# Substitutions in a minibinder against ribonuclease H

The starting design was an 86-residue helical minibinder, modelled with its second helix lying along a bilaterian ribonuclease H. Every structure and every effect on binding described here was computed, not measured.

Target sequence: MGEYVVVYTDGCCCGNGRRRARAGIGVYWGPGHPLNVGMRLPGRQTNQRAEIHAACKAIAQARAQNITKLALYTDSMFTINGITSWVQGWKENGWRTSTGKAVTNKEDFMELDRLVQGVDVRWVLRAEKPGNSGAARPACQEQLKLLVLETRLLCLWKS

Starting binder: MTRRDRARALVREAREVIRRYGPLGGPGSPYLERLLDEPADDAEDVENLVENVPDSPQARAWMDELMPRMEALIVAIEARAAELQQ

A model of the two together, with the target as the first chain:
């Protein structure tokens, strides 16, 4: 049995829902890992897009490294529920809501769905925030939060 | 009033509170900035559950988690905004 490679992802959006929204993504593979990244979210700035695209970045990196079994840690129930439950139904109905409008985040989930093809991704929900967890957090999750937090704070000051 | 109607109303309320008190935020008010972002994130999730996702026990359970949290955050934002405007 091949090993599952572990990756941690996070997305954030400072000022989400406001005109000055600024979002970033973080991907953490381990201490000092050359693929660790903290970067601005391209395109429309929302928290939901940031969470989806943090996962997209991690999976794209995994594919480039020929990793075929990936354990992906995210605190985004939205991303997990979307890719594991909702996308199948949306693909069957042409990505439409019950009122006939295009599903919000259609393009984002289409990209994630494309990227997971050919990779065995196990989605793992991690605790959302340091102060909200009743369980101890792994040290690597704290490093991921630092990468993403810096992006969030800088967004507010560089508006 | 249906659960979905209540959820839509709460999303509107959260966004109005964010619009009203957002200008008090910024780097000099990091606590208020954090308070404003949390219900904004939750409102996006509730809106997705209401508008994009078929009803299901999973969707209802998640809304039951999110909606009381949003209500509490709205109260906290109003309280912090009142302190800053004194």
């Amino acid at each position: 049995m091949g090993e599952y490679v572990v990756v941690y992802t996070d997305g954030c959006c400072c000022g989400n829902g406001r005109r000055r929204a600024r979002a970033g993504i973080g991907v953490y593979w381990g201490p000092g890992h050359p693929l660790n990244v903290g970067m601005r979210l391209p395109g429309r700035q929302t928290n939901q897009r940031a969470e989806i695209h943090a996962a997209c970045k991690a999976i794209a990196q995994a594919r480039a490294q020929n990793i075929t079994k990936l354990a992906l840690y995210t605190d985004s129930m939205f991303t997990i529920n979307g890719i594991t439950s909702w996308v199948q139904g949306w693909k069957e109905n042409g990505w439409r809501t019950s009122t006939g409008k295009a599903v919000t985040n259609k393009e984002d989930f289409m990209e994630l769905d494309r990227l997971v093809q050919g990779v065995d991704v196990r989605w793992v929900l991690r605790a959302e925030k340091p102060g909200n967890s009743g369980a101890a957090r792994p040290a690597c999750q704290e490093q991921l939060k630092l990468l993403v937090l810096e992006t969030r704070l800088l967004c507010l000051w560089k508006s | 009033m249906t659960r979905r109607d209540r959820a839509r109303a709460l999303v509107r309320e959260a966004r109005e509170v964010i619009r009203r008190y957002g200008p008090l935020g910024g780097p000099g008010s990091p606590y208020l900035e954090r308070l404003l972002d949390e219900p904004a994130d939750d409102a996006e999730d509730v809106e997705n559950l209401v508008e994009n996702v078929p009803d299901s026990p999973q969707a209802r359970a998640w809304m039951d988690e999110l909606m009381p949290r949003m209500e509490a955050l709205i109260v906290a934002i109003e309280a912090r905004a009142a302190e800053l405007q004194q």

At one end of the interface, binder E33 and D37 formed salt bridges with target R18. In the middle, binder D41, E44 and D45 made hydrogen bonds to target N16 or Q48. At the other end, binder L49, V53 and W62 covered a hydrophobic patch formed by target M77, F78 and W86.

Each candidate was compared with the template, the best design so far, beginning with this one.

## 1. L36I, E44A and R69Q

This candidate ranked far lower and could not be placed reliably on the target. Binder E44 had hydrogen-bonded to target N16 and Q48, and alanine has no polar side chain to offer them. That was a plausible cause, but binder L36, which lay against target R18, and R69 in helix 3 changed too.

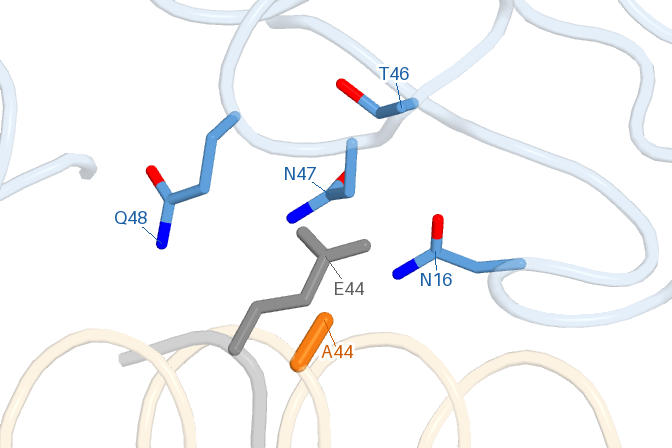
E44A near target N16, T46, N47 and Q48, with the old side chain gray, the new one orange and target residues blue. Only one of the repeated predictions is pictured each time, with dashes for its possible hydrogen bonds; the discussion ignores those that don't recur across predictions.

## 2. E33D, A40S and E44W

Predicted binding was greatly reduced, and no dependable complex emerged. Tryptophan put a bulky ring where binder E44 had met polar partners. E33D shortened the side chain reaching target R18, while A40S added a hydroxyl beside target N16. Their separate effects could not be resolved.

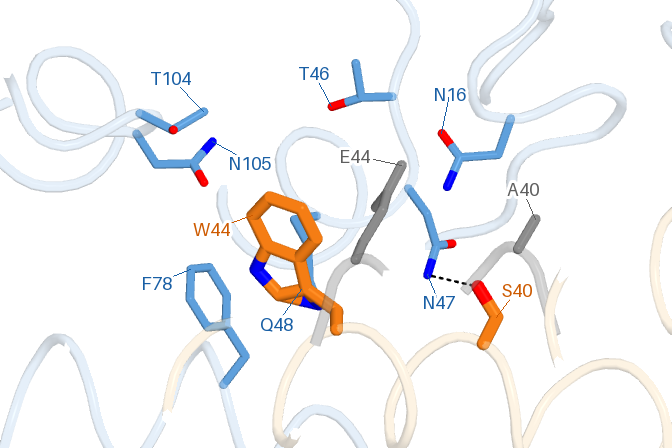
E44W and A40S with target N16, T46, N47, Q48 and F78.

## 3. R69E

This substitution was predicted to be severely damaging, leaving the binder's position uncertain. Binder R69 had no stable partner on the target, so lost contacts did not explain it. Reversing the charge may have introduced repulsion from nearby target E128.

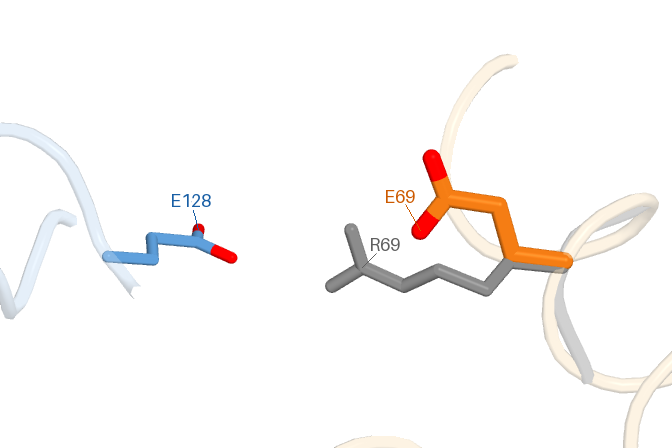
R69E, overlaid on the template's pose, with target E128.

## 4. L36Y, E44M and E51L

The candidate ranked far below the template, without a trustworthy binding arrangement. Methionine roughly kept the length of binder E44 but lacked its carboxylate, a likely drawback beside the amides of target N16 and Q48. However, L36Y also added bulk near target R18, and E51L removed a charge that had only grazed target T97.

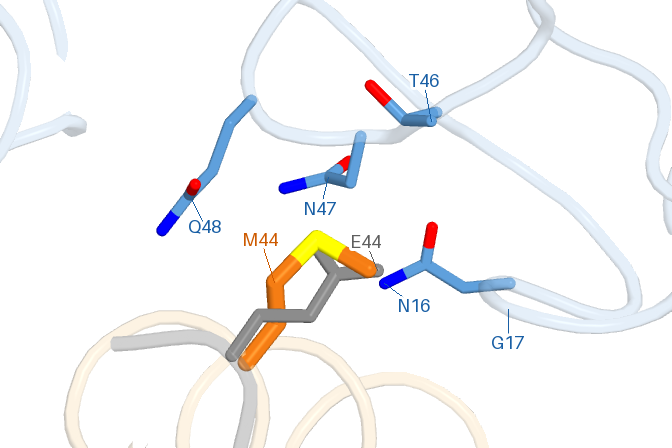
E44M with target N16, G17, T46, N47 and Q48.

## 5. E33Q, E38Q and W62H

Predicted binding fell sharply. Neutral Q33 lost the salt bridge to target R18, and binder L36 and D37 also lost their contacts with that arginine. Binder H62, smaller and more polar than tryptophan, still touched target M77 and F78 but not W86, while binder Q38 merely brushed target E128.

New hydrogen bonds from binder E44 to target T46 and N47, and from binder N48 to target Q48, evidently did not compensate.

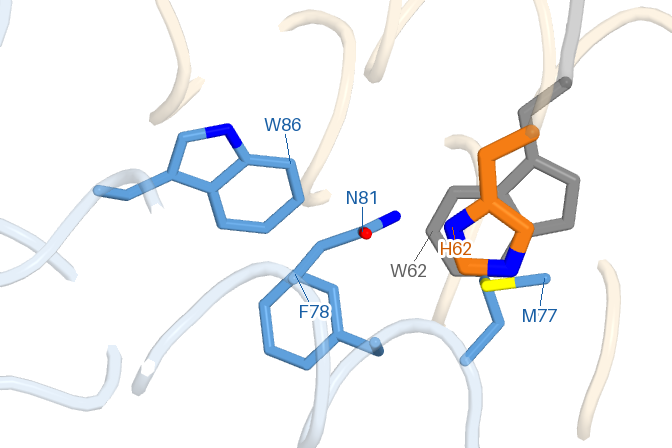
W62H with target M77, F78, N81 and W86.

## 6. E33D, L36F and D45N

Together these were predicted to be strongly damaging, and the model found no convincing placement. The first two altered neighbors of target R18, shortening an acid and enlarging a hydrophobic side chain. The third neutralized a hydrogen-bond partner of target Q48. Any of them could have contributed.

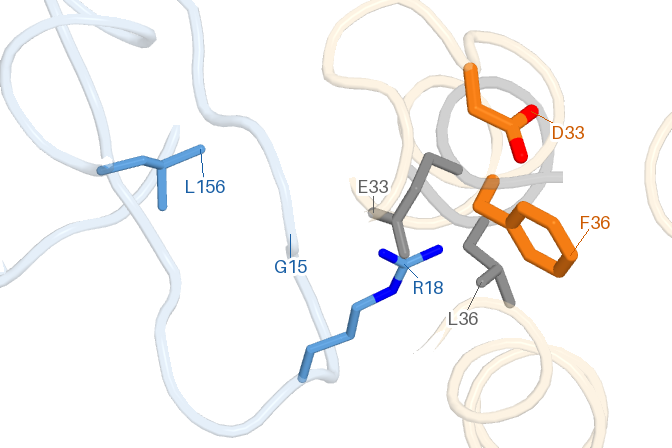
E33D and L36F with target G15, R18 and L156.

## 7. R20E, A40G and D41N

This combination ranked much lower, with no reliable fit to the target. A40G removed the methyl group resting against target N16, and glycine tends to loosen helices. D41N neutralized another partner of that asparagine, while R20E reversed a charge in helix 1 that had no regular target contact.

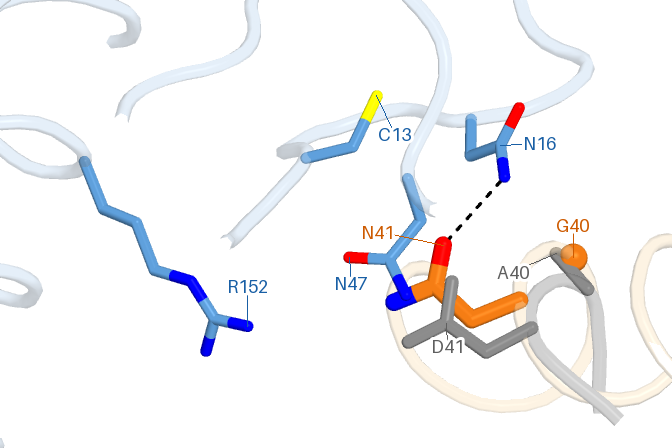
D41N and A40G with target C13, N16, N47 and R152.

## 8. E38T

Predicted binding was heavily reduced, and the docking became uncertain. Binder E38 had made no persistent target contact, so the interface offered no direct explanation. Threonine, being beta-branched, may have suited helix 2 poorly.

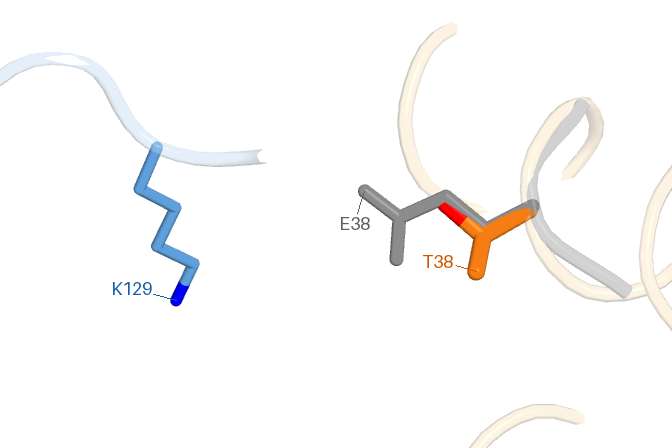
E38T with target K129.

## 9. W62F

The substitution was predicted to be advantageous, and this candidate became the template. Binder F62 retained the contacts with target M77, F78 and W86, suggesting that a smaller, wholly nonpolar ring sat more comfortably in this patch.

Binder E44 gained hydrogen bonds to target T46 and the N47 backbone, as did binder N48 to target Q48. The same bonds had appeared in candidate 5, so they did not guarantee improvement.

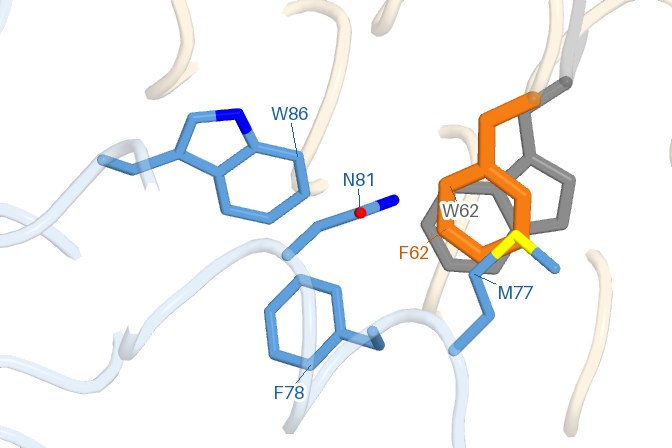
W62F with target M77, F78, N81 and W86.

## 10. N48S

Predicted binding was improved, and S48 joined F62 in the template. Serine kept the hydrogen bond to target Q48 and the contact with F78, but gave up packing against Q48 and a hydrogen bond to target N105. Binder D37 also lost touch with target C14, and binder N52 with the target T104 backbone.

These losses did not explain the gain, though a smaller polar side chain may have eased crowding.

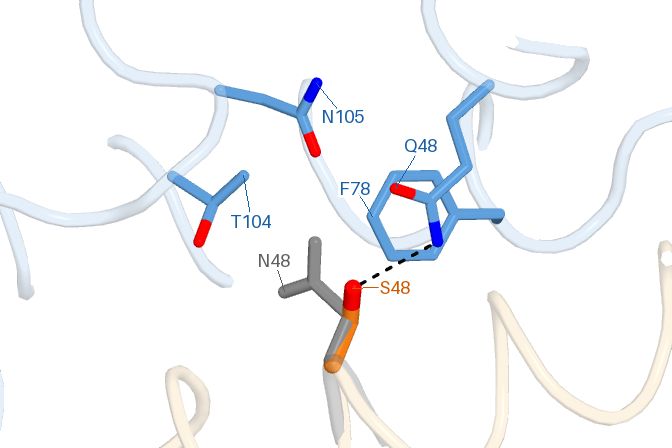
N48S with target Q48, F78, T104 and N105.

## 11. D41Y

This candidate ranked far lower. Binder Y41 lay against target C13, N16 and N47 and hydrogen-bonded to the C13 backbone, but the aspartate's hydrogen bond to N16 was gone. Broader contact apparently could not replace a compact polar fit.

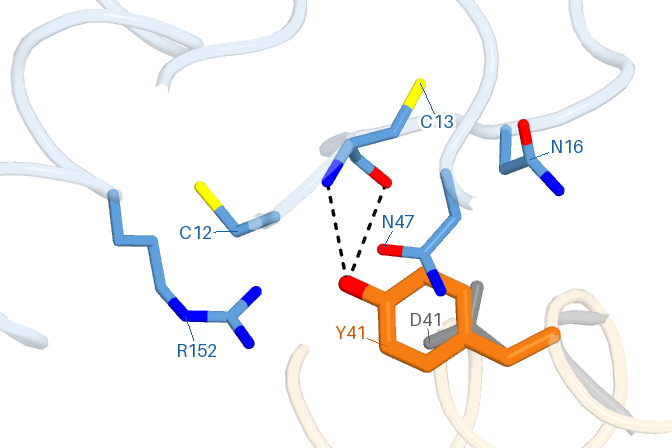
D41Y with target C12, C13, N16, N47 and R152.

## 12. D41N

Predicted binding was essentially unchanged, so the template kept D41. Asparagine preserved the hydrogen bond to target N16 and the contact with N47, while binder D37 regained target C14.

Size and hydrogen bonding therefore seemed to matter more than charge here. This also pointed toward R20E or A40G in candidate 7, although that template had differed.

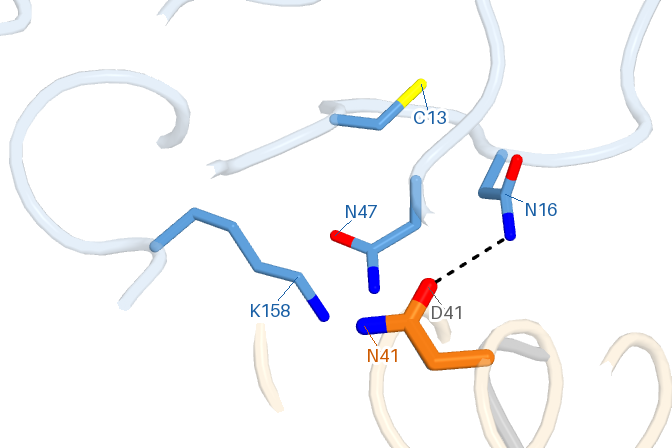
D41N with target C13, N16, N47 and K158.

## 13. D37F, D45N and P54M

These substitutions were predicted to be very damaging, and no credible complex formed. Phenylalanine could reproduce neither binder D37's salt bridges to target R18 and R152 nor its side-chain hydrogen bonding near target G15, making it a natural suspect. Yet D45N also altered a partner of target Q48 and F78, and P54M replaced a loop proline that skimmed target W90.

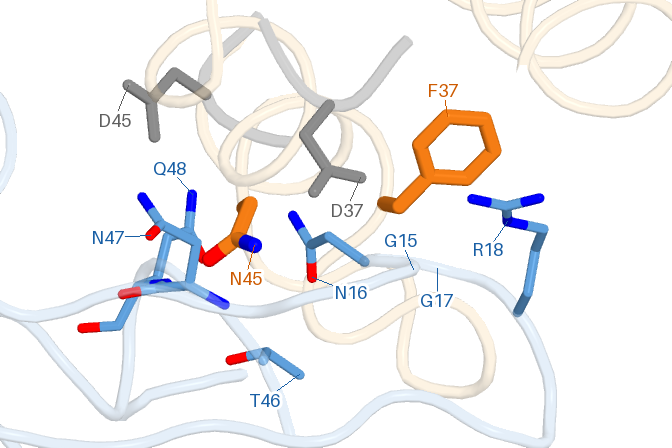
D37F and D45N, overlaid on the template's pose, with target G15, N16, R18 and Q48.

## 14. P27E, P39L and N52D

The candidate ranked higher, and all three substitutions entered the template. Binder D52 kept the asparagine's contacts with target W90, V103 and T104 and added a hydrogen bond to the T104 backbone, a natural role for a carboxylate. Binder D37 touched target C14 again, while binder E44 lost its bond to the target N47 backbone.

Binder positions 27 and 39 had no lasting target contacts, although replacing proline at 39 may have steadied helix 2. No single substitution could be credited.

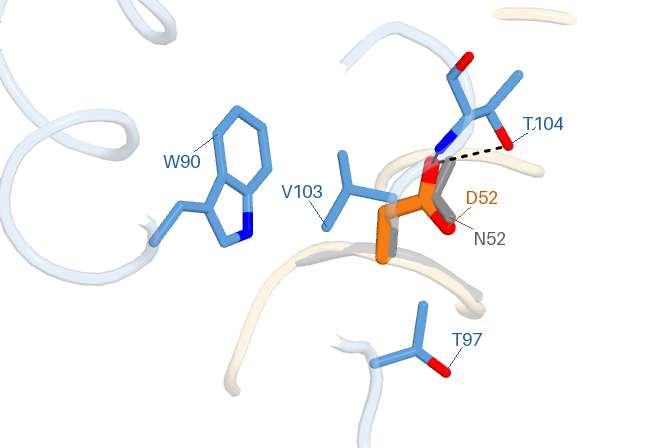
N52D with target W90, T97, V103 and T104.

## 15. F62L

Leucine was predicted to be tolerated, with no clear gain, so F62 stayed. Binder L62 contacted target M77 and F78 but not W86. Binder Q58 lost hydrogen bonds to target N81 and W86, while binder R69 gained a salt bridge to target E128.

An aromatic ring thus seemed dispensable here, and losing the W86 contact was unlikely by itself to explain candidate 5.

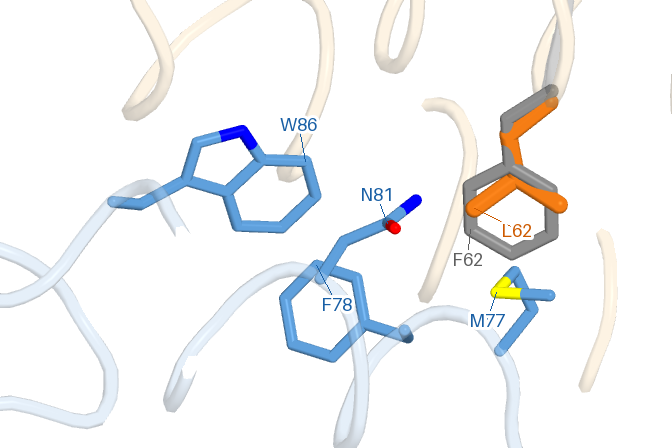
F62L with target M77, F78, N81 and W86.

## What the predictions favored

The best design was candidate 14, carrying P27E, P39L, N48S, N52D and W62F. It ranked far above the start, with a confidently modelled interface.

Final binder: MTRRDRARALVREAREVIRRYGPLGGEGSPYLERLLDELADDAEDVESLVEDVPDSPQARAFMDELMPRMEALIVAIEARAAELQQ

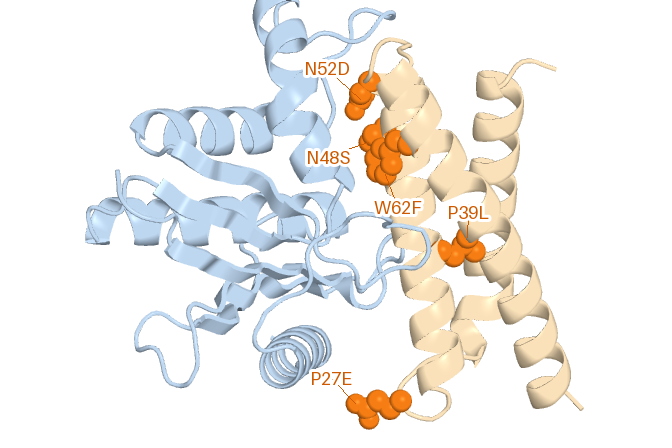
The final complex, with the target pale blue, the binder pale orange and side chains that differ from the start as orange spheres.

Along helix 2, the predictions favored keeping acidic binder E33 and D37 facing target R18, small A40 beside target N16, and E44 and D45 bonding to target Q48, although these positions were only changed in combinations. Binder position 41 suited aspartate or asparagine, which bonded to target N16. Serine was preferred to asparagine at binder 48, and aspartate at binder 52, beside target T104, belonged to a favorable combination.

Over target M77, F78 and W86, the best model used nonpolar binder L49, V53 and F62, with binder Q58 hydrogen-bonding alongside. At binder 62, phenylalanine outranked tryptophan, and leucine did about as well as phenylalanine.

The predictions argued against tyrosine at binder 41 and, less directly, against removing the acids at 33, 37 or 44. They also disfavored E38T and R69E, showing that binder residues without steady target contacts were not necessarily free to change.